# Nanobody Recognition of a DEAD/DEAH Box Helicase Family Protein

## The target and its site

The target was a DEAD/DEAH box helicase family protein from Bacillota, and the sequence used may be one domain of it. Proteins of this family typically use ATP to remodel nucleic acids.

Target sequence: MSKSVIQGNIAASATARGNRVLFIVHRKELCQQITNTFAACGVDFSLCTVGMVQTVCRRLAKTPEPKLILVDEAHHILSQSYLSILQHFPGAVVLGFTATPQRMNEGGLGA

The binder was a nanobody, a single-domain antibody that makes most of its contacts through three loops, CDR1, CDR2 and CDR3. Residues are numbered sequentially along each chain, not by an antibody scheme.

Starting binder sequence: QVQLVESGGGLVQAGGSLRLSCAASGSIFNVLSEGWYRQAPGKQRELVAAITTSGGTKYADSVKGRFTISRDNAKNTVYLQMNSLKPGDTAVYYCNLKTLRASGSRRYWGQGTQVTVSS

The target's site combined a helical stretch (Leu83, Leu86, Gln87, His88), a strand (Val93 to Gly96) and loops that included Glu65, Ala74, Ile77 and Phe89 to Ala92. Much of it was hydrophobic, with exposed backbone along the strand and the Pro90 loop.

In the starting model, the binder's CDR1 Leu32 lay against target Leu86 and Gln87. From CDR2, Lys58 formed a salt bridge with target Glu65. CDR3 ran beside the target's strand, pairing through its backbone at Ser103 and Ser105.

Structures and outcomes alike were computed by a model, and nothing here was measured. Each candidate was compared with the template, meaning the best design so far.

## S105G

The first edit replaced CDR3 Ser105 with glycine. The serine paired with target Val94 backbone to backbone, added a side-chain hydrogen bond to that residue's backbone, and rested against it.

The binding outlook for S105G was likely negative, by a large margin, and the template stayed as it was. The model could no longer place residue 105 with confidence. Glycine has no side chain to supply the serine's hydrogen bond or contact, which probably contributed.

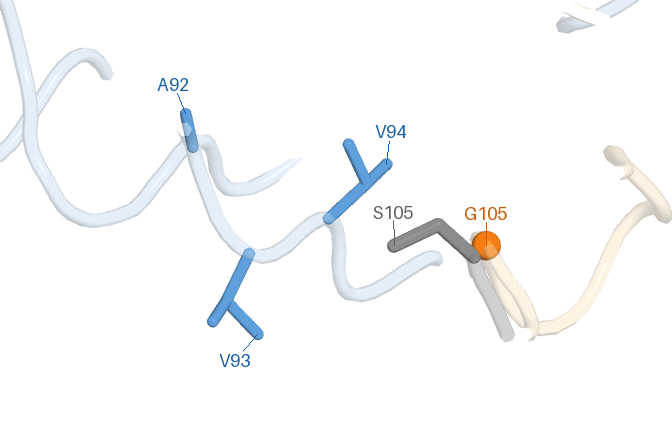
Close-up of S105G, with the old side chain in gray, the new residue in orange and target residues Ala92, Val93 and Val94 in blue. The close-ups each come from a single predicted structure, whose polar contacts are dashed; a bond that most other predictions lack is treated as absent in the text.

## K98T and S103M

Two CDR3 edits came together. Lys98 hydrogen-bonded through its side chain to the backbone of target Pro90 and Ala92. Ser103 paired backbone to backbone with target Gly96.

What happened to predicted binding with K98T and S103M was that it went down, and far. The template was kept. Neither new residue had a confident placement. Threonine is shorter than lysine and uncharged, so it may not have replaced the lysine's reach, but the pair could not be separated here.

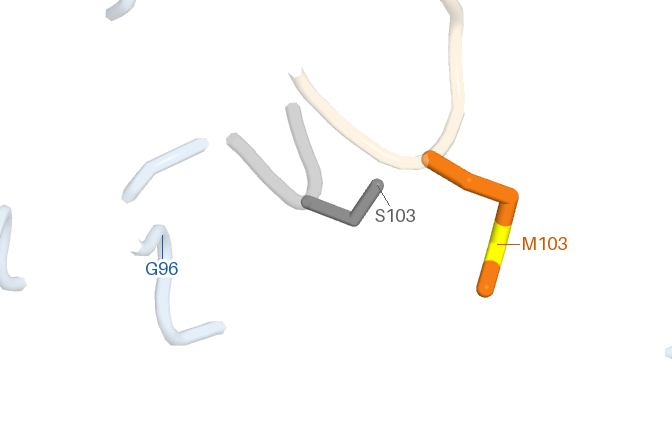
Close-up of S103M laid onto the earlier design's pose, with target residue Gly96.

## L100T

Leu100 in CDR3 was exchanged for threonine. The leucine sat against target Ile77, Leu78 and Leu86, a greasy patch formed by loop and helix.

With L100T applied to the binder, binding was expected to go down, a plain loss rather than a collapse. The template was unchanged. Thr100 made only glancing contact with Ile77, Leu78, Leu83 and Leu86. The likely reason is that threonine, smaller and more polar, covered this hydrophobic patch less well.

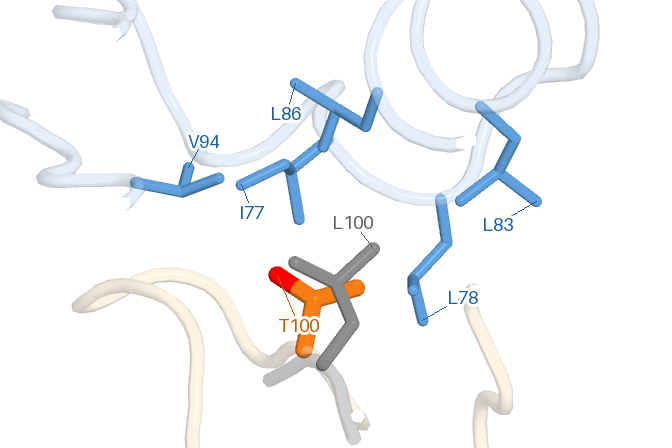
Close-up of L100T, with target residues Ile77, Leu78, Leu83, Leu86 and Val94.

## K98Y and A102L

Lys98 was edited again, this time to tyrosine, alongside A102L. The lysine still held the backbone of target Pro90 and Ala92, while Ala102 only grazed Ala74, Ile77, Gly96 and Phe97.

With K98Y and A102L in place, the target was predicted to be engaged far worse than by the template, which therefore stood. Neither new residue was placed with confidence. Tyrosine lacks lysine's positive charge and flexible chain, a possible cause, though the larger leucine at 102 could also have contributed.

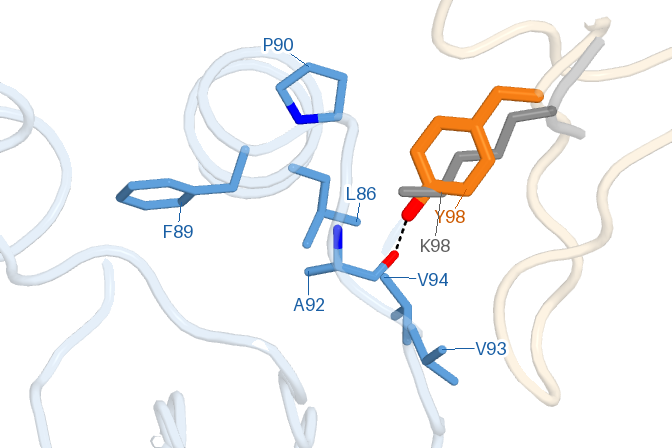
Close-up of K98Y, with target residues Leu86, Phe89, Pro90, Ala92, Val93 and Val94.

## R107F

At the far end of CDR3, Arg107 was replaced by phenylalanine. The arginine's side chain hydrogen-bonded to the backbone of target Pro90 and Gly91.

The binding outlook for R107F was likely positive, a plain gain, and Phe107 was carried forward into the template. The hydrogen bonds disappeared, and the new ring lay against target Val93. An aromatic, hydrophobic side chain probably suited that valine better than a charged one did, enough to outweigh the lost bonds.

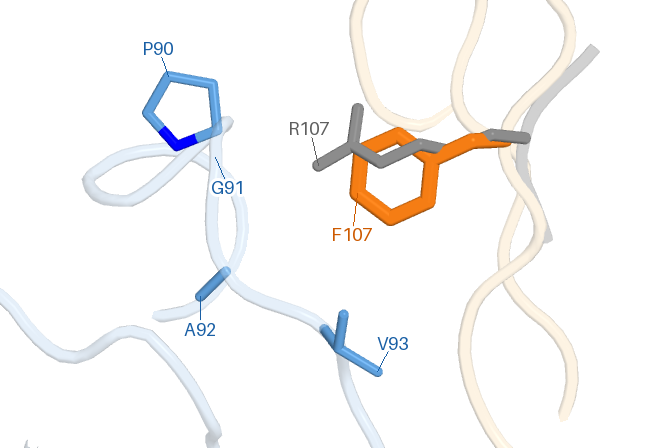
Close-up of R107F, with target residues Pro90, Gly91, Ala92 and Val93.

## K58W and R101N

This candidate joined a CDR2 edit, K58W, to a CDR3 edit, R101N. Lys58 formed the salt bridge with target Glu65, hydrogen-bonded to the backbone of His88 and touched Pro90. Arg101 merely brushed Ile77.

What happened to modelled binding with K58W and R101N was that it went down sharply, leaving the template in place. Trp58 kept a hydrogen bond to Glu65 and its contact with Pro90, but the salt bridge and the His88 bond were gone. The whole pose shifted, and Leu32 lost its backbone hydrogen bond to Gln87. Losing a positive charge opposite Glu65 is a plausible cause, though the edits were not tested apart.

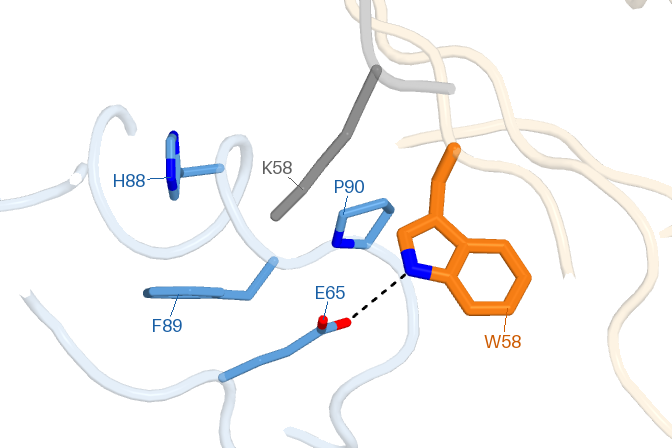
Close-up of K58W, with target residues Glu65, His88, Phe89 and Pro90.

## G104R

Gly104 in CDR3 was changed to arginine. The glycine lay beside the target's strand and made only slight contact with Val94, Leu95 and Gly96.

With G104R applied to the binder, binding was expected to go up, again plainly, and Arg104 joined Phe107 in the template. The arginine settled against target Leu95, and neighboring Ser103 now contacted Gly96. Leu100 gave up its contacts with Leu78 and Leu86. The long side chain probably helped by covering Leu95, where glycine had nothing to offer.

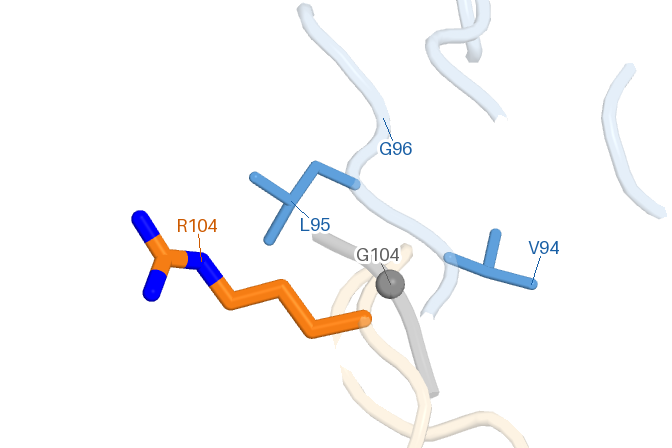
Close-up of G104R, with target residues Val94, Leu95 and Gly96.

## S33N and S103T

One edit fell in CDR1 and one in CDR3. Ser33 barely reached target Pro90. Ser103 paired with Gly96 through its backbone and lay against it.

With S33N and S103T in place, the target was predicted to be engaged better than by the template, a plain improvement, so both edits were carried forward. Asn33 hydrogen-bonded through its side chain to the backbone of Gln87 and rested on Pro90. Thr103 kept the Gly96 pairing and added contacts with Ala74 and Ile77. Two other hydrogen bonds to Gln87, from Leu32 and Thr53, were lost. The extra contacts probably outweighed them, but the gain cannot be divided between the two edits.

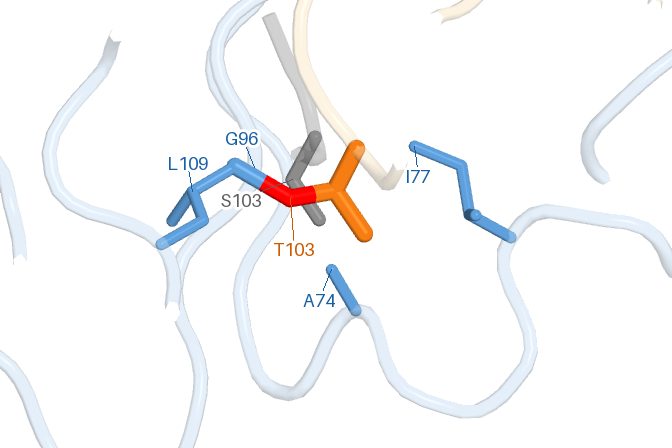
Close-up of S103T, with target residues Ala74, Ile77, Gly96 and Leu109.

## R101E

Arg101 in CDR3 was replaced by glutamate, reversing its charge. In the current template, the arginine had no steady contact with the target.

The binding outlook for R101E was likely neutral, and the template kept its arginine. Glu101 made no steady contact either. A side chain that leaves the target alone would be expected to matter little, even when its charge flips.

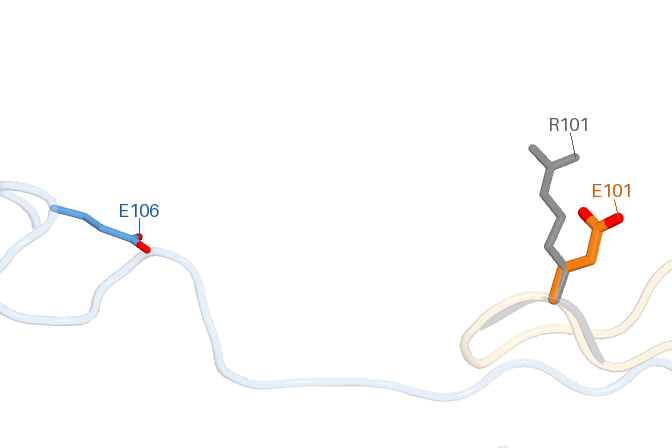
Close-up of R101E, with target residue Glu106.

## T103L

Thr103, now part of the template, was changed to leucine. The threonine touched target Ala74, Ile77 and Gly96 and paired with Gly96 through its backbone.

What happened to predicted binding with T103L was that it stayed about level, so threonine was retained. Leu103 preserved every one of those contacts, and Leu100 gained one with Val94. The similar result probably reflects how well a hydrophobic side chain fitted here without disturbing the backbone pairing.

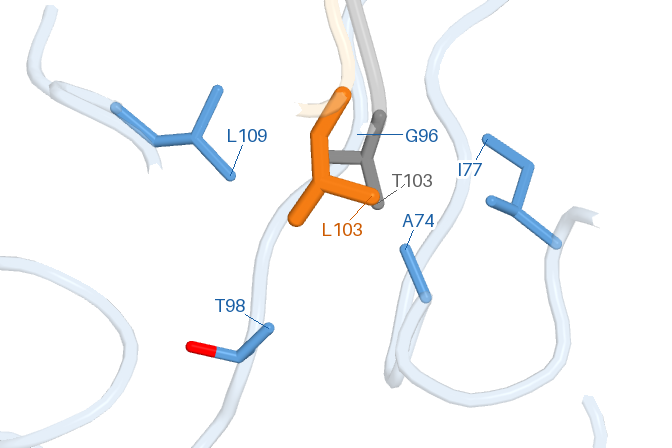
Close-up of T103L, with target residues Ala74, Ile77, Gly96, Thr98 and Leu109.

## L100M

Leu100 became methionine. In the current template, the leucine's main contact was target Ile77.

With L100M applied to the binder, binding was expected to stay roughly flat, and leucine remained in the template. Met100 touched Ile77, Leu78 and Val94, and Leu32 regained its backbone hydrogen bond to Gln87. Those added contacts do not explain why there was no gain. The plainest reading is that one flexible hydrophobic residue stood in for another.

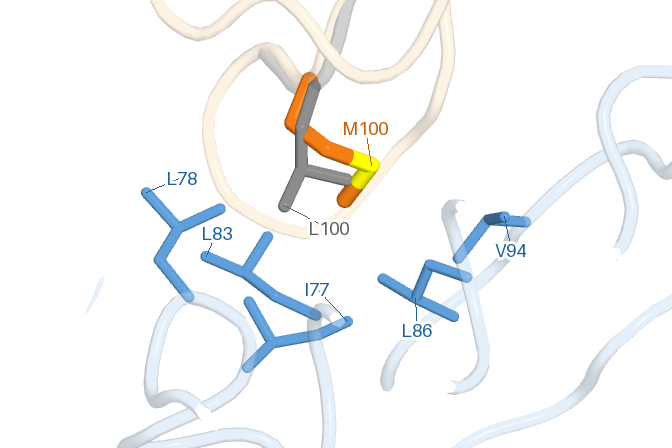
Close-up of L100M, with target residues Ile77, Leu78, Leu83, Leu86 and Val94.

## S105D

Ser105 was edited to aspartate. In the template, the serine still paired with Val94's backbone, hydrogen-bonded to it through the side chain and lay against the residue.

With S105D in place, the target was predicted to be engaged far worse than by the template, which did not change. Yet Asp105 kept both kinds of hydrogen bond and also touched Val93. Leu32 even regained its bond to Gln87, while Phe107 lost contact with Gly91. The contacts alone do not account for so large a drop; a negative charge set against two valines may be part of it.

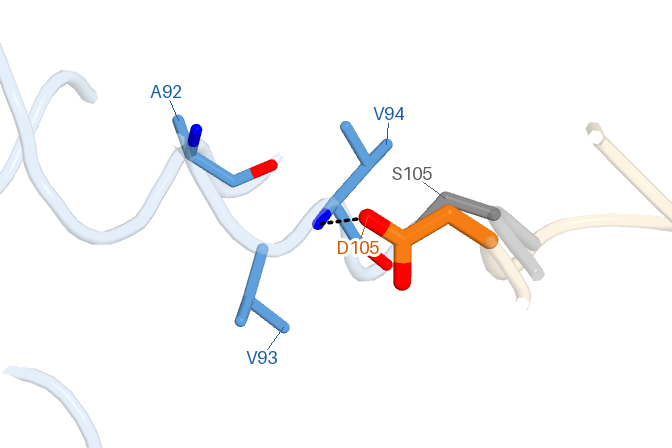
Close-up of S105D, with target residues Ala92, Val93 and Val94.

## L32W

In CDR1, Leu32 was replaced by tryptophan. The leucine rested against target Leu86 and Gln87 on the helix.

The binding outlook for L32W was likely negative, with a large predicted loss, and leucine stayed. Trp32 had no confident placement. Tryptophan is hydrophobic too, so its much greater bulk is the likelier problem.

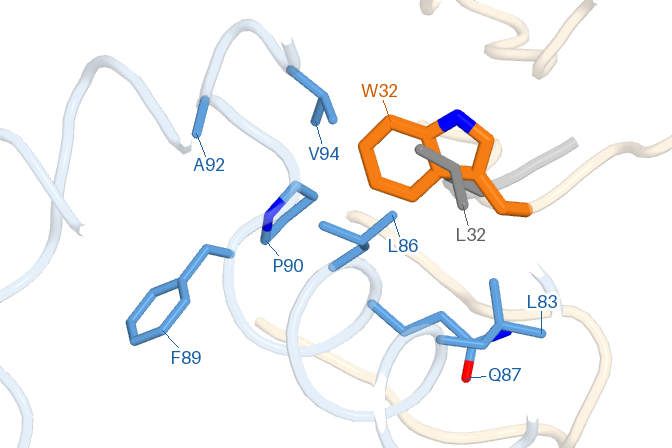
Close-up of L32W, with target residues Leu83, Leu86, Gln87, Phe89, Pro90, Ala92 and Val94.

## S105T and F107Y

Two CDR3 positions changed together. Ser105 held Val94 through backbone and side chain, while Phe107 lay against target Gly91, Ala92 and Val93.

What happened to modelled binding with S105T and F107Y was that it went down a long way, so neither was carried forward. Thr105 kept the backbone pairing and touched Val93 and Val94, but lost the side-chain hydrogen bond. Tyr107 only skimmed its three neighbors. Leu100 gained contact with Val94. Tyrosine's added polarity may have suited this nonpolar surface less, but the two edits' effects remain entangled.

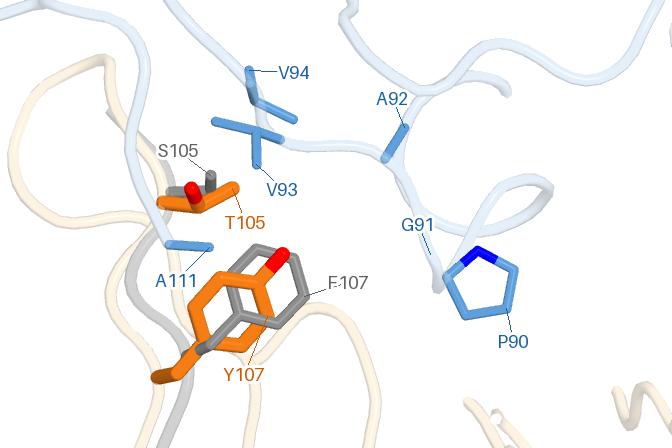
Close-up of S105T and F107Y, with target residues Pro90, Gly91, Ala92, Val93, Val94 and Ala111.

## T103M

Thr103 was exchanged for methionine. The threonine still touched Ala74, Ile77 and Gly96, with its backbone paired to Gly96.

With T103M applied to the binder, binding was expected to stay about flat, and threonine was kept. Met103 held on to Ala74, Gly96 and the backbone pairing, trading Ile77 for Thr98. Leu100 also touched Val94. One hydrophobic contact probably made up for another.

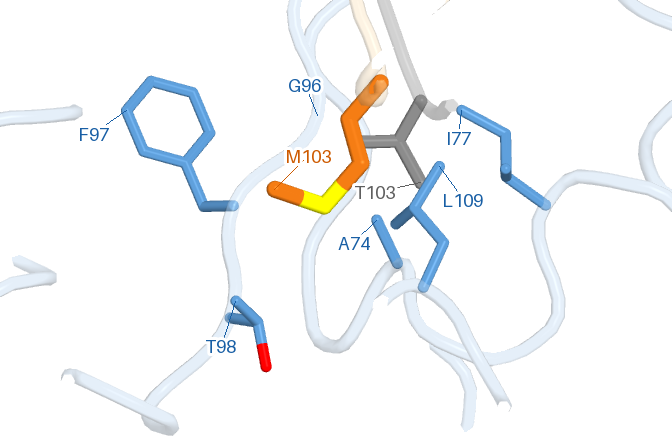
Close-up of T103M, with target residues Ala74, Ile77, Gly96, Phe97, Thr98 and Leu109.

## L100K

Leu100 was changed to lysine. The leucine's main contact was again target Ile77.

With L100K in place, the target was predicted to be engaged far worse than by the template, so leucine stayed. Lys100 could not be placed with confidence. A positive charge is a poor match for a hydrophobic patch, the likely reason here.

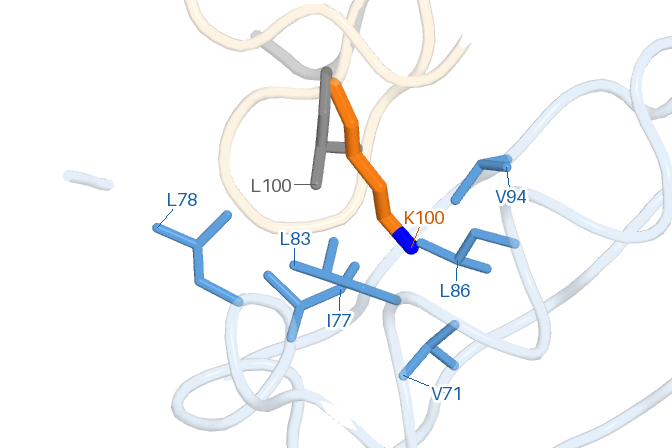
Close-up of L100K laid onto the earlier design's pose, with target residues Val71, Ile77, Leu78, Leu83, Leu86 and Val94.

## The final design

The best design overall was the template carrying S33N, S103T, G104R and R107F. Its predicted binding was far better than the starting binder's, and its interface was modelled with confidence.

Final binder sequence: QVQLVESGGGLVQAGGSLRLSCAASGSIFNVLNEGWYRQAPGKQRELVAAITTSGGTKYADSVKGRFTISRDNAKNTVYLQMNSLKPGDTAVYYCNLKTLRATRSRFYWGQGTQVTVSS

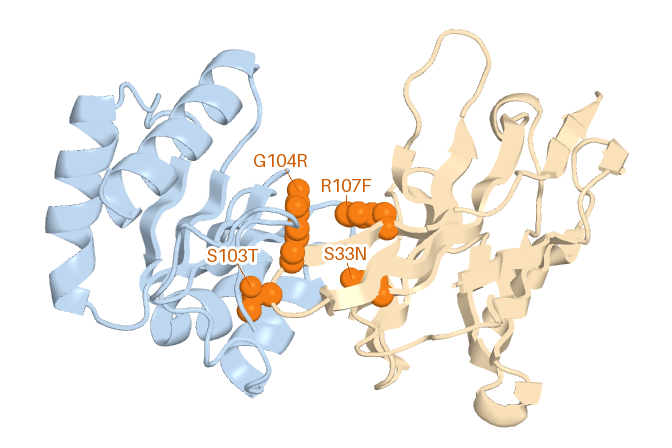
The whole final complex, with the target in pale blue, the binder in pale orange and the side chains that differ from the start as orange spheres.

## What this target wants from a binder

The predictions favored a CDR3 that lies along the target's strand. Position 105 was the most sensitive point there: serine was favored, glycine and aspartate each brought a large predicted loss, and threonine failed only in company with F107Y. Position 103 was more forgiving. Threonine, leucine and methionine performed alike in the later template, all keeping the pairing with Gly96.

Hydrophobic side chains were favored at 100, facing Ile77. Leucine and methionine were equivalent, threonine was worse and lysine much worse. At 107, phenylalanine was favored over arginine beside Val93, while tyrosine was tried only with S105T. At 104, arginine was favored over glycine because it could cover Leu95, or so the contacts suggest.

On the helix side, leucine at 32 was favored over bulky tryptophan. Asparagine at 33 reached Gln87's backbone, but its benefit was never separated from that of S103T.

Lysines appeared valuable at 58, opposite Glu65, and at 98, where the backbone around Pro90 accepted the side chain's hydrogen bonds. Every candidate that removed either one fell far behind, though always with a second edit present. Position 101 mattered little when changed alone.

For this target, then, the predictions favor keeping the strand pairing and both lysines, placing nonpolar side chains against nonpolar patches, and avoiding charge at 100, a negative charge at 105 and excess bulk at 32.